# Changing a minibinder against a Bacillaceae thioredoxin

The binder covers a largely helical surface of a thiol reductase thioredoxin from Bacillaceae, where hydrophobic side chains lie among charged ones.

Target sequence: MQEWTEEIVNENINKEGYRFLYFYTPLCGTCQLAKKMLEVSEKVLPDVNIGVANLNYMPNKASEFKIESVPCLLILKDGKLEEKVYAFHSVENIIGKLGSYESALR

Starting binder, 82 residues: MDAVEEFWEYLEYYIEEEDFEMALEVVKAMFLYAKYNGKRISPELERLKRELKEALRRGDFEGFKELVREFFERFYEEFEGQ

Here is the predicted structure of the unmutated complex.
């Protein structure tokens, strides 16, 4: 997964198709496990590219998307927020959710 | 790098870190990877996954490490042979 600056985030959230954006903060104790699961999940799904962003560098995104806590994965379609994911229970659940969106793009 | 070889790197990393729960998550992801690539999963691979889960439940971490190596070798051989 690649770290995105606010500029890269802004470029990607308005693009056509599905976009995946994972928010964390450095002091977030559960964010490391969520990141590990997302990294493994991304390897299973070749057409899914997850951006990673430190919410402390772009706090306006919290209000824009109504992000209430981290870790948080945003799923956007054609510039619109489709889903916010706060629960990262298993790679199987993550892959199932992301894979359903990837298939819809075909 | 071959995506199957990348799964070995994840397994090796989590085994070294003694994060056996994440190592098992990687094994589960490999099954889904095979599915997304239209590959069949043999009964032997299904058996090895069950044995990995059981070894972890029992706290048999040395057995778990041996089973992970056996699982990957079999997965690699079968995946490349299809």
């Amino acid at each position: 997964m690649q770290e995105w600056t606010e500029e890269i985030v802004n470029e990607n959230i308005n693009k056509e198709g599905y976009r995946f954006l994972y928010f964390y903060t450095p002091l977030c104790g559960t964010c490391q496990l969520a990141k590990k699961m997302l990294e493994v999940s991304e390897k299973v799904l070749p057409d899914v590219n997850i951006g990673v962003a430190n919410l402390n560098y772009m706090p306006n995104k919290a209000s824009e998307f109504k992000i209430e806590s981290v870790p948080c994965l945003l799923i956007l379609k054609d510039g619109k927020l489709e889903e916010k994911v706060y629960a990262f229970h298993s790679v199987e659940n993550i892959i199932g959710k992301l894979g359903s969106y990837e298939s819809a793009l075909r | 790098m071959d995506a199957v070889e990348e799964f070995w790197e994840y397994l090796e990393y989590y085994i070294e870190e003694e994060d056996f729960e994440m190592a098992l998550e990687v094994v589960k992801a490999m099954f889904l990877y095979a599915k997304y690539n239209g590959k069949r999963i043999s009964p032997e691979l299904e058996r090895l996954k069950r044995e990995l889960k059981e070894a972890l439940r029992r706290g048999d971490f040395e057995g778990f490490k041996e089973l992970v190596r056996e699982f990957f070798e079999r997965f690699y051989e079968e995946f490349e042979g299809q």

The binder's first two helices lie across the target's nonpolar L33, M37, V40, V44, L45, V91 and I95, and also reach its charged K36, K43 and E92. All structures and effects described here come from computation, not experiment. Each mutant is compared with the parent, the best design up to that point.

## K to G at position 53

Predicted affinity is essentially unchanged. Neither side chain at this helix 3 position keeps contact with the target, and the parent stays.

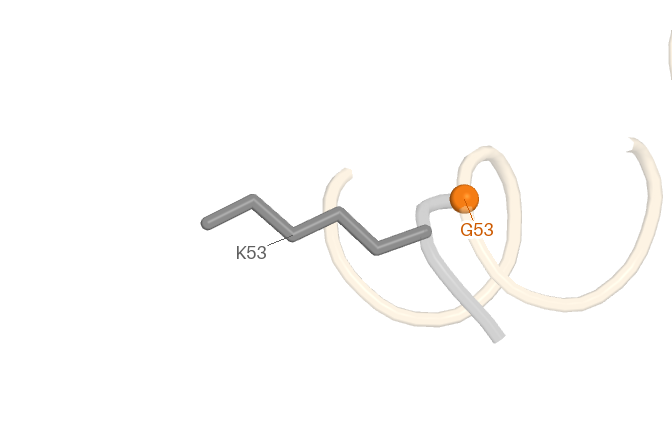
K to G at position 53, with no target residue near enough to draw; close-ups show old side chains in gray, new ones in orange and target residues in blue. These views use one predicted model apiece and draw its polar contacts as dashes; the text follows the consensus of the predictions, so the two can differ.

## L to I at position 52

The mutant is predicted to bind about as well as the parent and is not kept. This neighboring position also makes no lasting target contact.

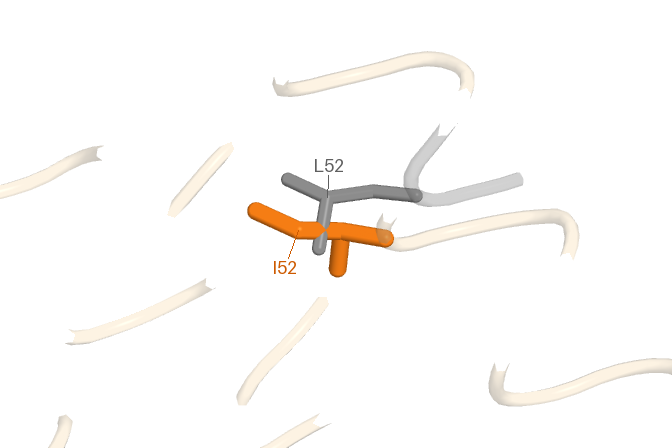
L to I at position 52, with no target residue nearby.

## Y to Q at position 10, L to H at position 32

Predicted binding is much weaker, so both changes are dropped. In helix 1, the binder's Y10 lies against target V40 and K43, whereas Q10 reaches only V40. In helix 2, H32 retains leucine's contacts with target E92 and I95. Losing the aromatic ring or placing a polar group beside I95 could each be responsible.

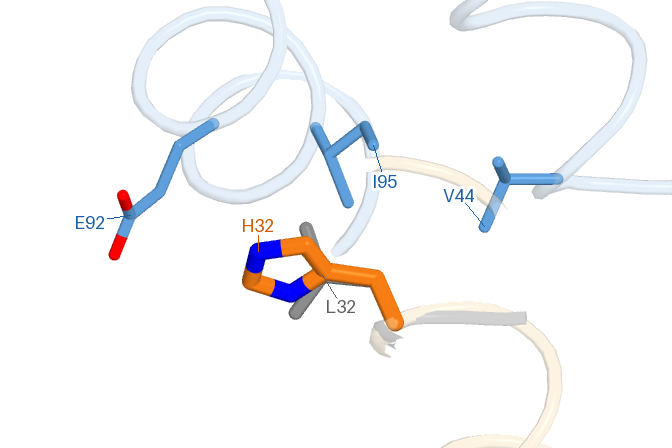
L to H at position 32, with target V44, E92 and I95.

## E to Q at position 6, F to V at position 7, V to I at position 26

This mutant is a far poorer predicted binder and is discarded. In the parent, E6 forms a salt bridge with target K43, F7 rests against target K43 and V44, and V26 meets target V40. The changes remove a charge, remove a ring and enlarge a contact residue, but the mutant cannot be placed reliably on the target, so its contacts are unknown.

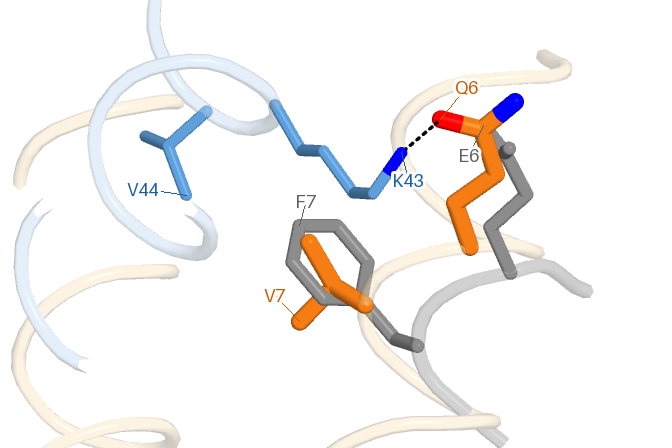
F to V at position 7 and E to Q at position 6, with target K43 and V44.

## V to H at position 26, A to E at position 29, Y to L at position 36

Predicted affinity decreases sharply, the binding mode is uncertain, and the parent stays. The parent's V26 meets target V40, its A29 grazes target V40, V44, V91 and I95, and its Y36 covers target V44, L45 and I95. Larger, polar residues at 26 and 29 may suit these greasy surroundings badly, although the change at 36 could also contribute.

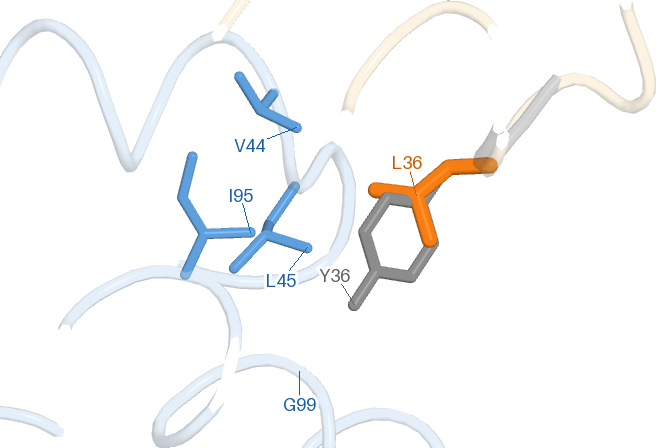
Y to L at position 36, with the mutant laid onto the parent's pose, beside target V44, L45, I95 and G99.

## E to Q at position 25

The mutant is a better predicted binder and becomes the parent. Like glutamate, Q25 in helix 2 touches target V91 and hydrogen bonds to its backbone, and it also reaches target M37. A neutral amide probably costs less to bury among nonpolar residues than a carboxylate does.

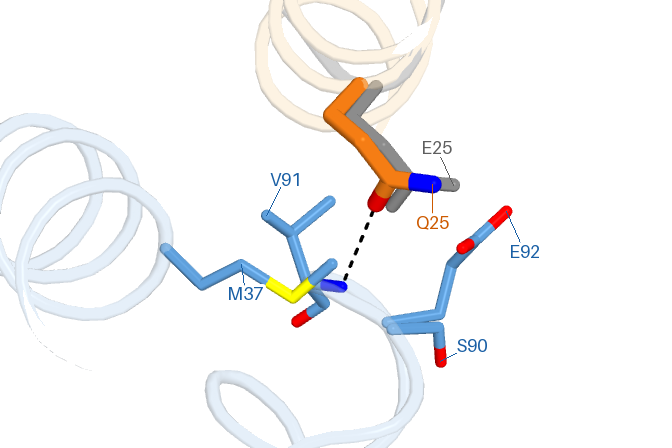
E to Q at position 25, with target M37, S90, V91 and E92.

## A to V at position 3, Y to R at position 36

Predicted affinity increases, and both changes are carried forward. The binder's V3 brushes target K43, which alanine did not. Its Y36 lay against target V44 and L45; R36 keeps L45 and forms a salt bridge with target E102. The new charge pair is a plausible cause, though neither change is tested alone.

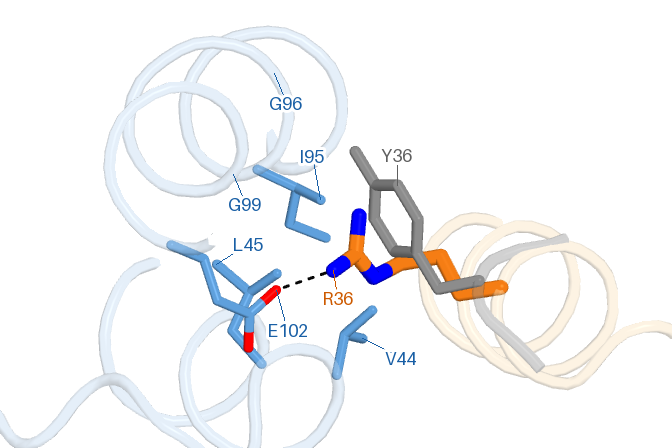
Y to R at position 36, with target V44, L45, I95, G96, G99 and E102.

## Y to F at position 10, E to F at position 21, L to I at position 32

This mutant is expected to be a stronger binder and is the new parent. F10 keeps tyrosine's contacts with target V40 and K43 and adds E39. F21 reaches target L33, where glutamate had no steady partner, and I32 meets target E92 and I95 as leucine did. The binder's Q25 loses target M37, and its R36 loses target L45. Added hydrophobic coverage may outweigh those losses, but no single change can take the credit.

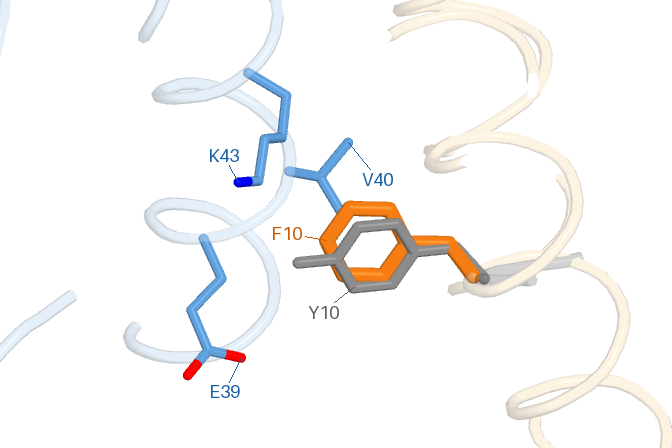
Y to F at position 10, with target E39, V40 and K43.

## F to L at position 10, Q to I at position 25, A to Y at position 29

The mutant is predicted to bind far worse, with no dependable placement, and is set aside. Leucine removes the ring lying over target E39, V40 and K43. Isoleucine cannot make the side-chain hydrogen bond to target V91, and tyrosine may be too large for the space alanine occupies.

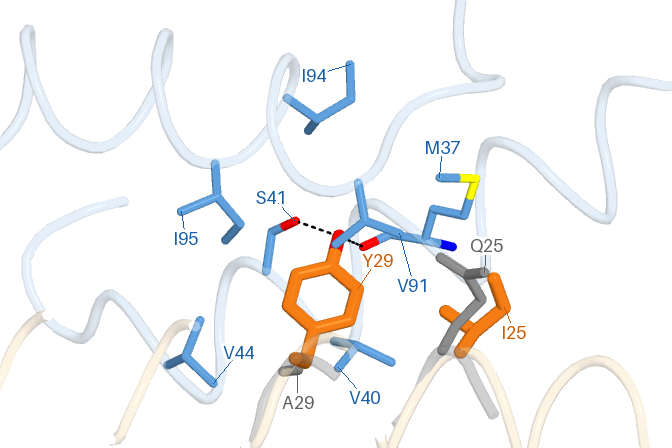
A to Y at position 29 and Q to I at position 25, with target M37, V40, S41, V44, V91, I94 and I95.

## Y to K at position 13

Predicted binding stays about level, and the parent is retained. Unlike tyrosine, K13 in helix 1 just reaches target E39, and the binder's E17 gains a salt bridge with target K36. These new contacts bring no evident benefit.

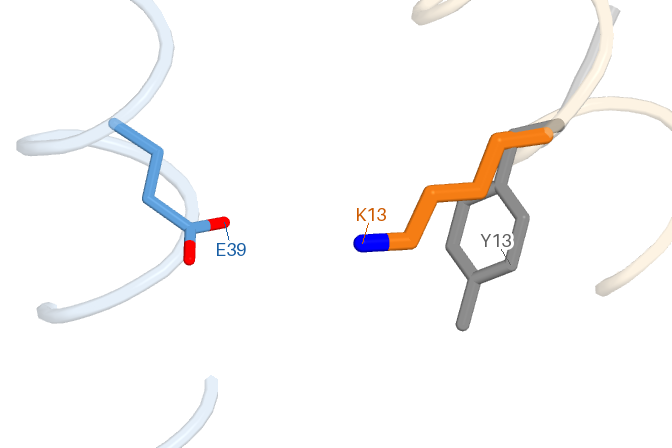
Y to K at position 13, with target E39.

## R to E at position 57

This charge reversal leaves predicted affinity much the same and is not adopted. Neither helix 3 residue engages the target, although the binder's F10 loses target E39.

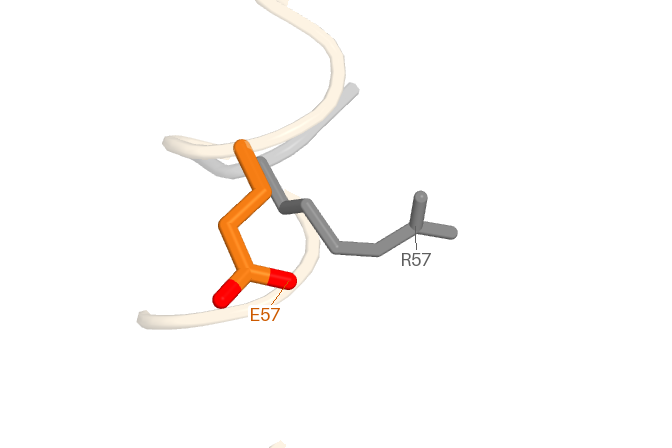
R to E at position 57, with no target residue nearby.

## F to M at position 7, F to E at position 10, F to L at position 21

Predicted binding is weaker, so the parent stays. M7 only skims target K43 and V44, E10 retains only target K43, and L21 misses target L33. The binder's E6 also stops lying against target K43, while its Q25 regains target M37. Together, the rings seem to cover surface that their replacements cannot.

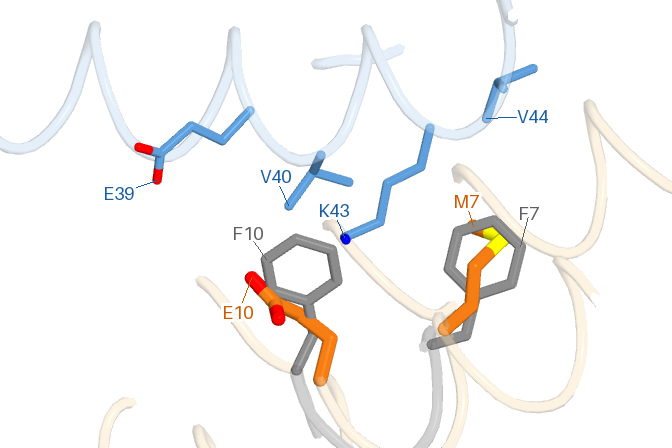
F to E at position 10 and F to M at position 7, with target E39, V40, K43 and V44.

## I to L at position 41

The mutant is a comparable predicted binder and is not kept. This loop position has no persistent target contact with either residue.

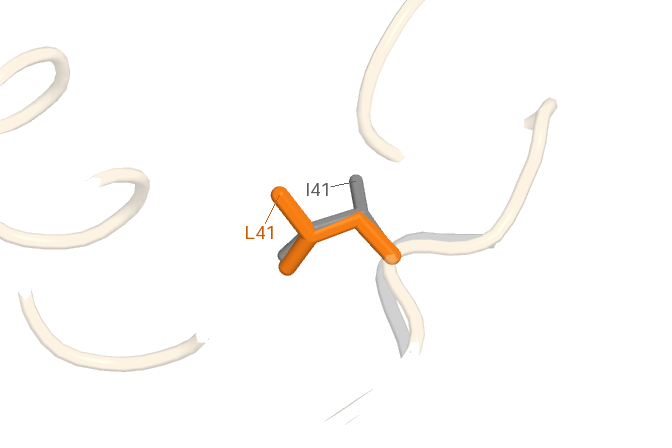
I to L at position 41, with no target residue nearby.

## V to Y at position 26

Predicted affinity decreases greatly, and valine stays. Y26 still meets target V40, but the binder's F10 loses target E39 and V40, and its E6 no longer rests on target K43. Helix 2 gains contacts from Q25, K28 and R36 to target M37, V91 and L45, respectively. The bulky ring probably wedges helix 1 away, consistent with the poorer predictions for the earlier mutants enlarged here.

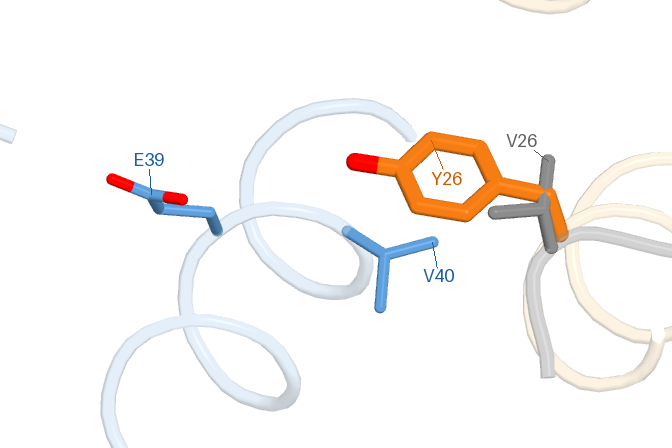
V to Y at position 26, with target E39 and V40.

## E to F at position 80

Predicted binding hardly changes, so the parent stands. In helix 4, phenylalanine finds no more target contact than glutamate does.

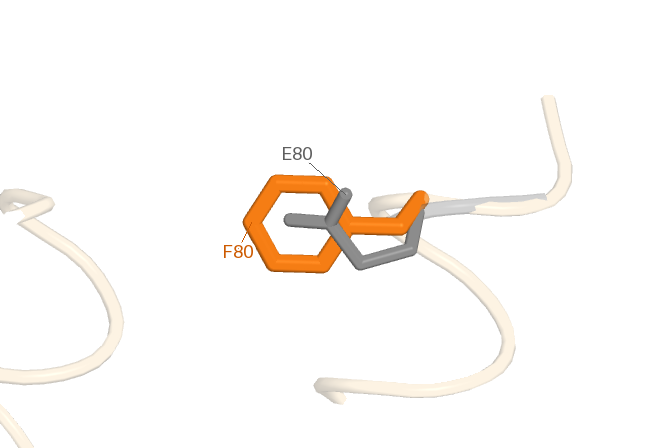
E to F at position 80, with no target residue nearby.

## F to S at position 7, R to F at position 36

This mutant is expected to be a much weaker binder and is dropped. S7 loses the ring's contacts with target K43 and V44, and F36 trades the salt bridge to target E102 for contact with target L45 and I95. The binder's V3 and A29 settle against target V44, but its F10 loses target E39 and V40, and its Y14 loses target K36. Either a looser helix 1 or the missing charge pair could explain the result.

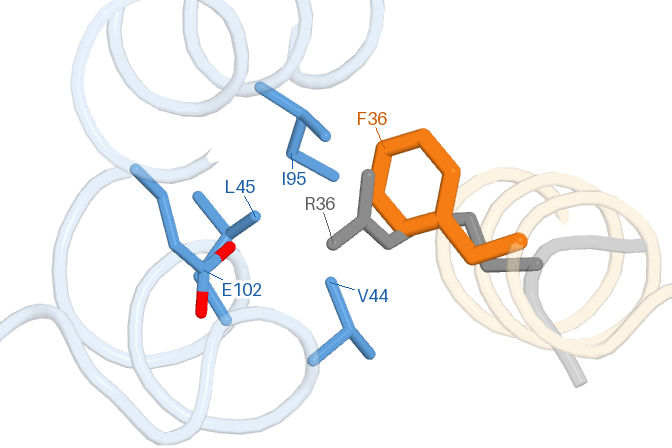
R to F at position 36, with target V44, L45, I95 and E102.

## W to R at position 8, L to H at position 24, E to A at position 73

Predicted affinity is similar to the parent's, and the changes are not retained. None of these positions holds a target contact before or after, although the binder's Q25 regains target M37.

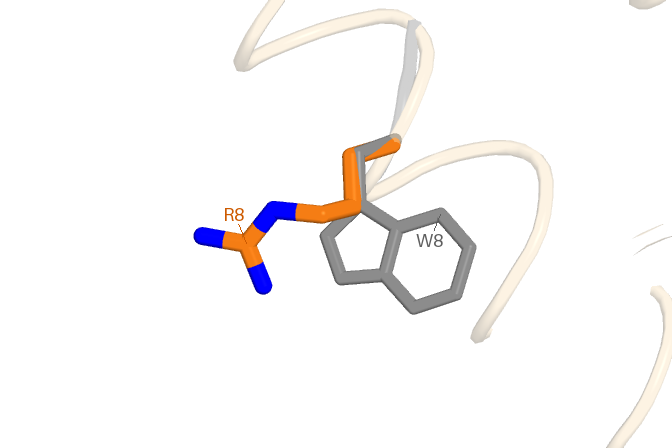
W to R at position 8, with no target residue nearby.

## The final design

The best design carries V3, F10, F21, Q25, I32 and R36. It is a far better predicted binder than the starting design, and its interface is modelled with confidence.

Final binder: MDVVEEFWEFLEYYIEEEDFFMALQVVKAMFIYAKRNGKRISPELERLKRELKEALRRGDFEGFKELVREFFERFYEEFEGQ

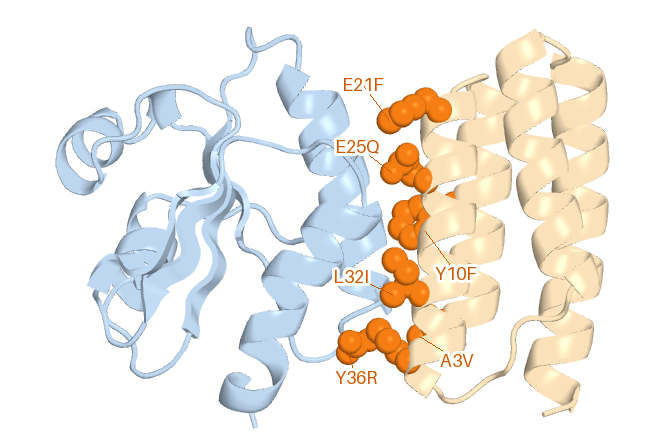
The final complex, with the target in pale blue, the binder in pale orange and side chains that differ from the start as orange spheres.

## What this target wants

The predictions favor broad hydrophobic coverage from the binder's first two helices. Aromatic F7 and F10 cover the target's V40, K43 and V44 region, and F21 reaches target L33. The binder's I32 meets target E92 and I95. Its Y14, M22 and Y33, never varied, cover target K36, M37 and V44 among them.

Within this patch, the predictions favor small side chains at binder positions 26 and 29, and a neutral glutamine at 25 that hydrogen bonds to the backbone of target V91. Around it, complementary charges pair binder E6 with target K43, D19 with K36, K28 with E92, and R36 with E102.

They argue against bulk at 26, and probably against enlarging 29 or removing the rings at 7 and 10, though those changes appear only in combinations. Changes at positions that do not touch the target before or after leave predicted affinity about the same.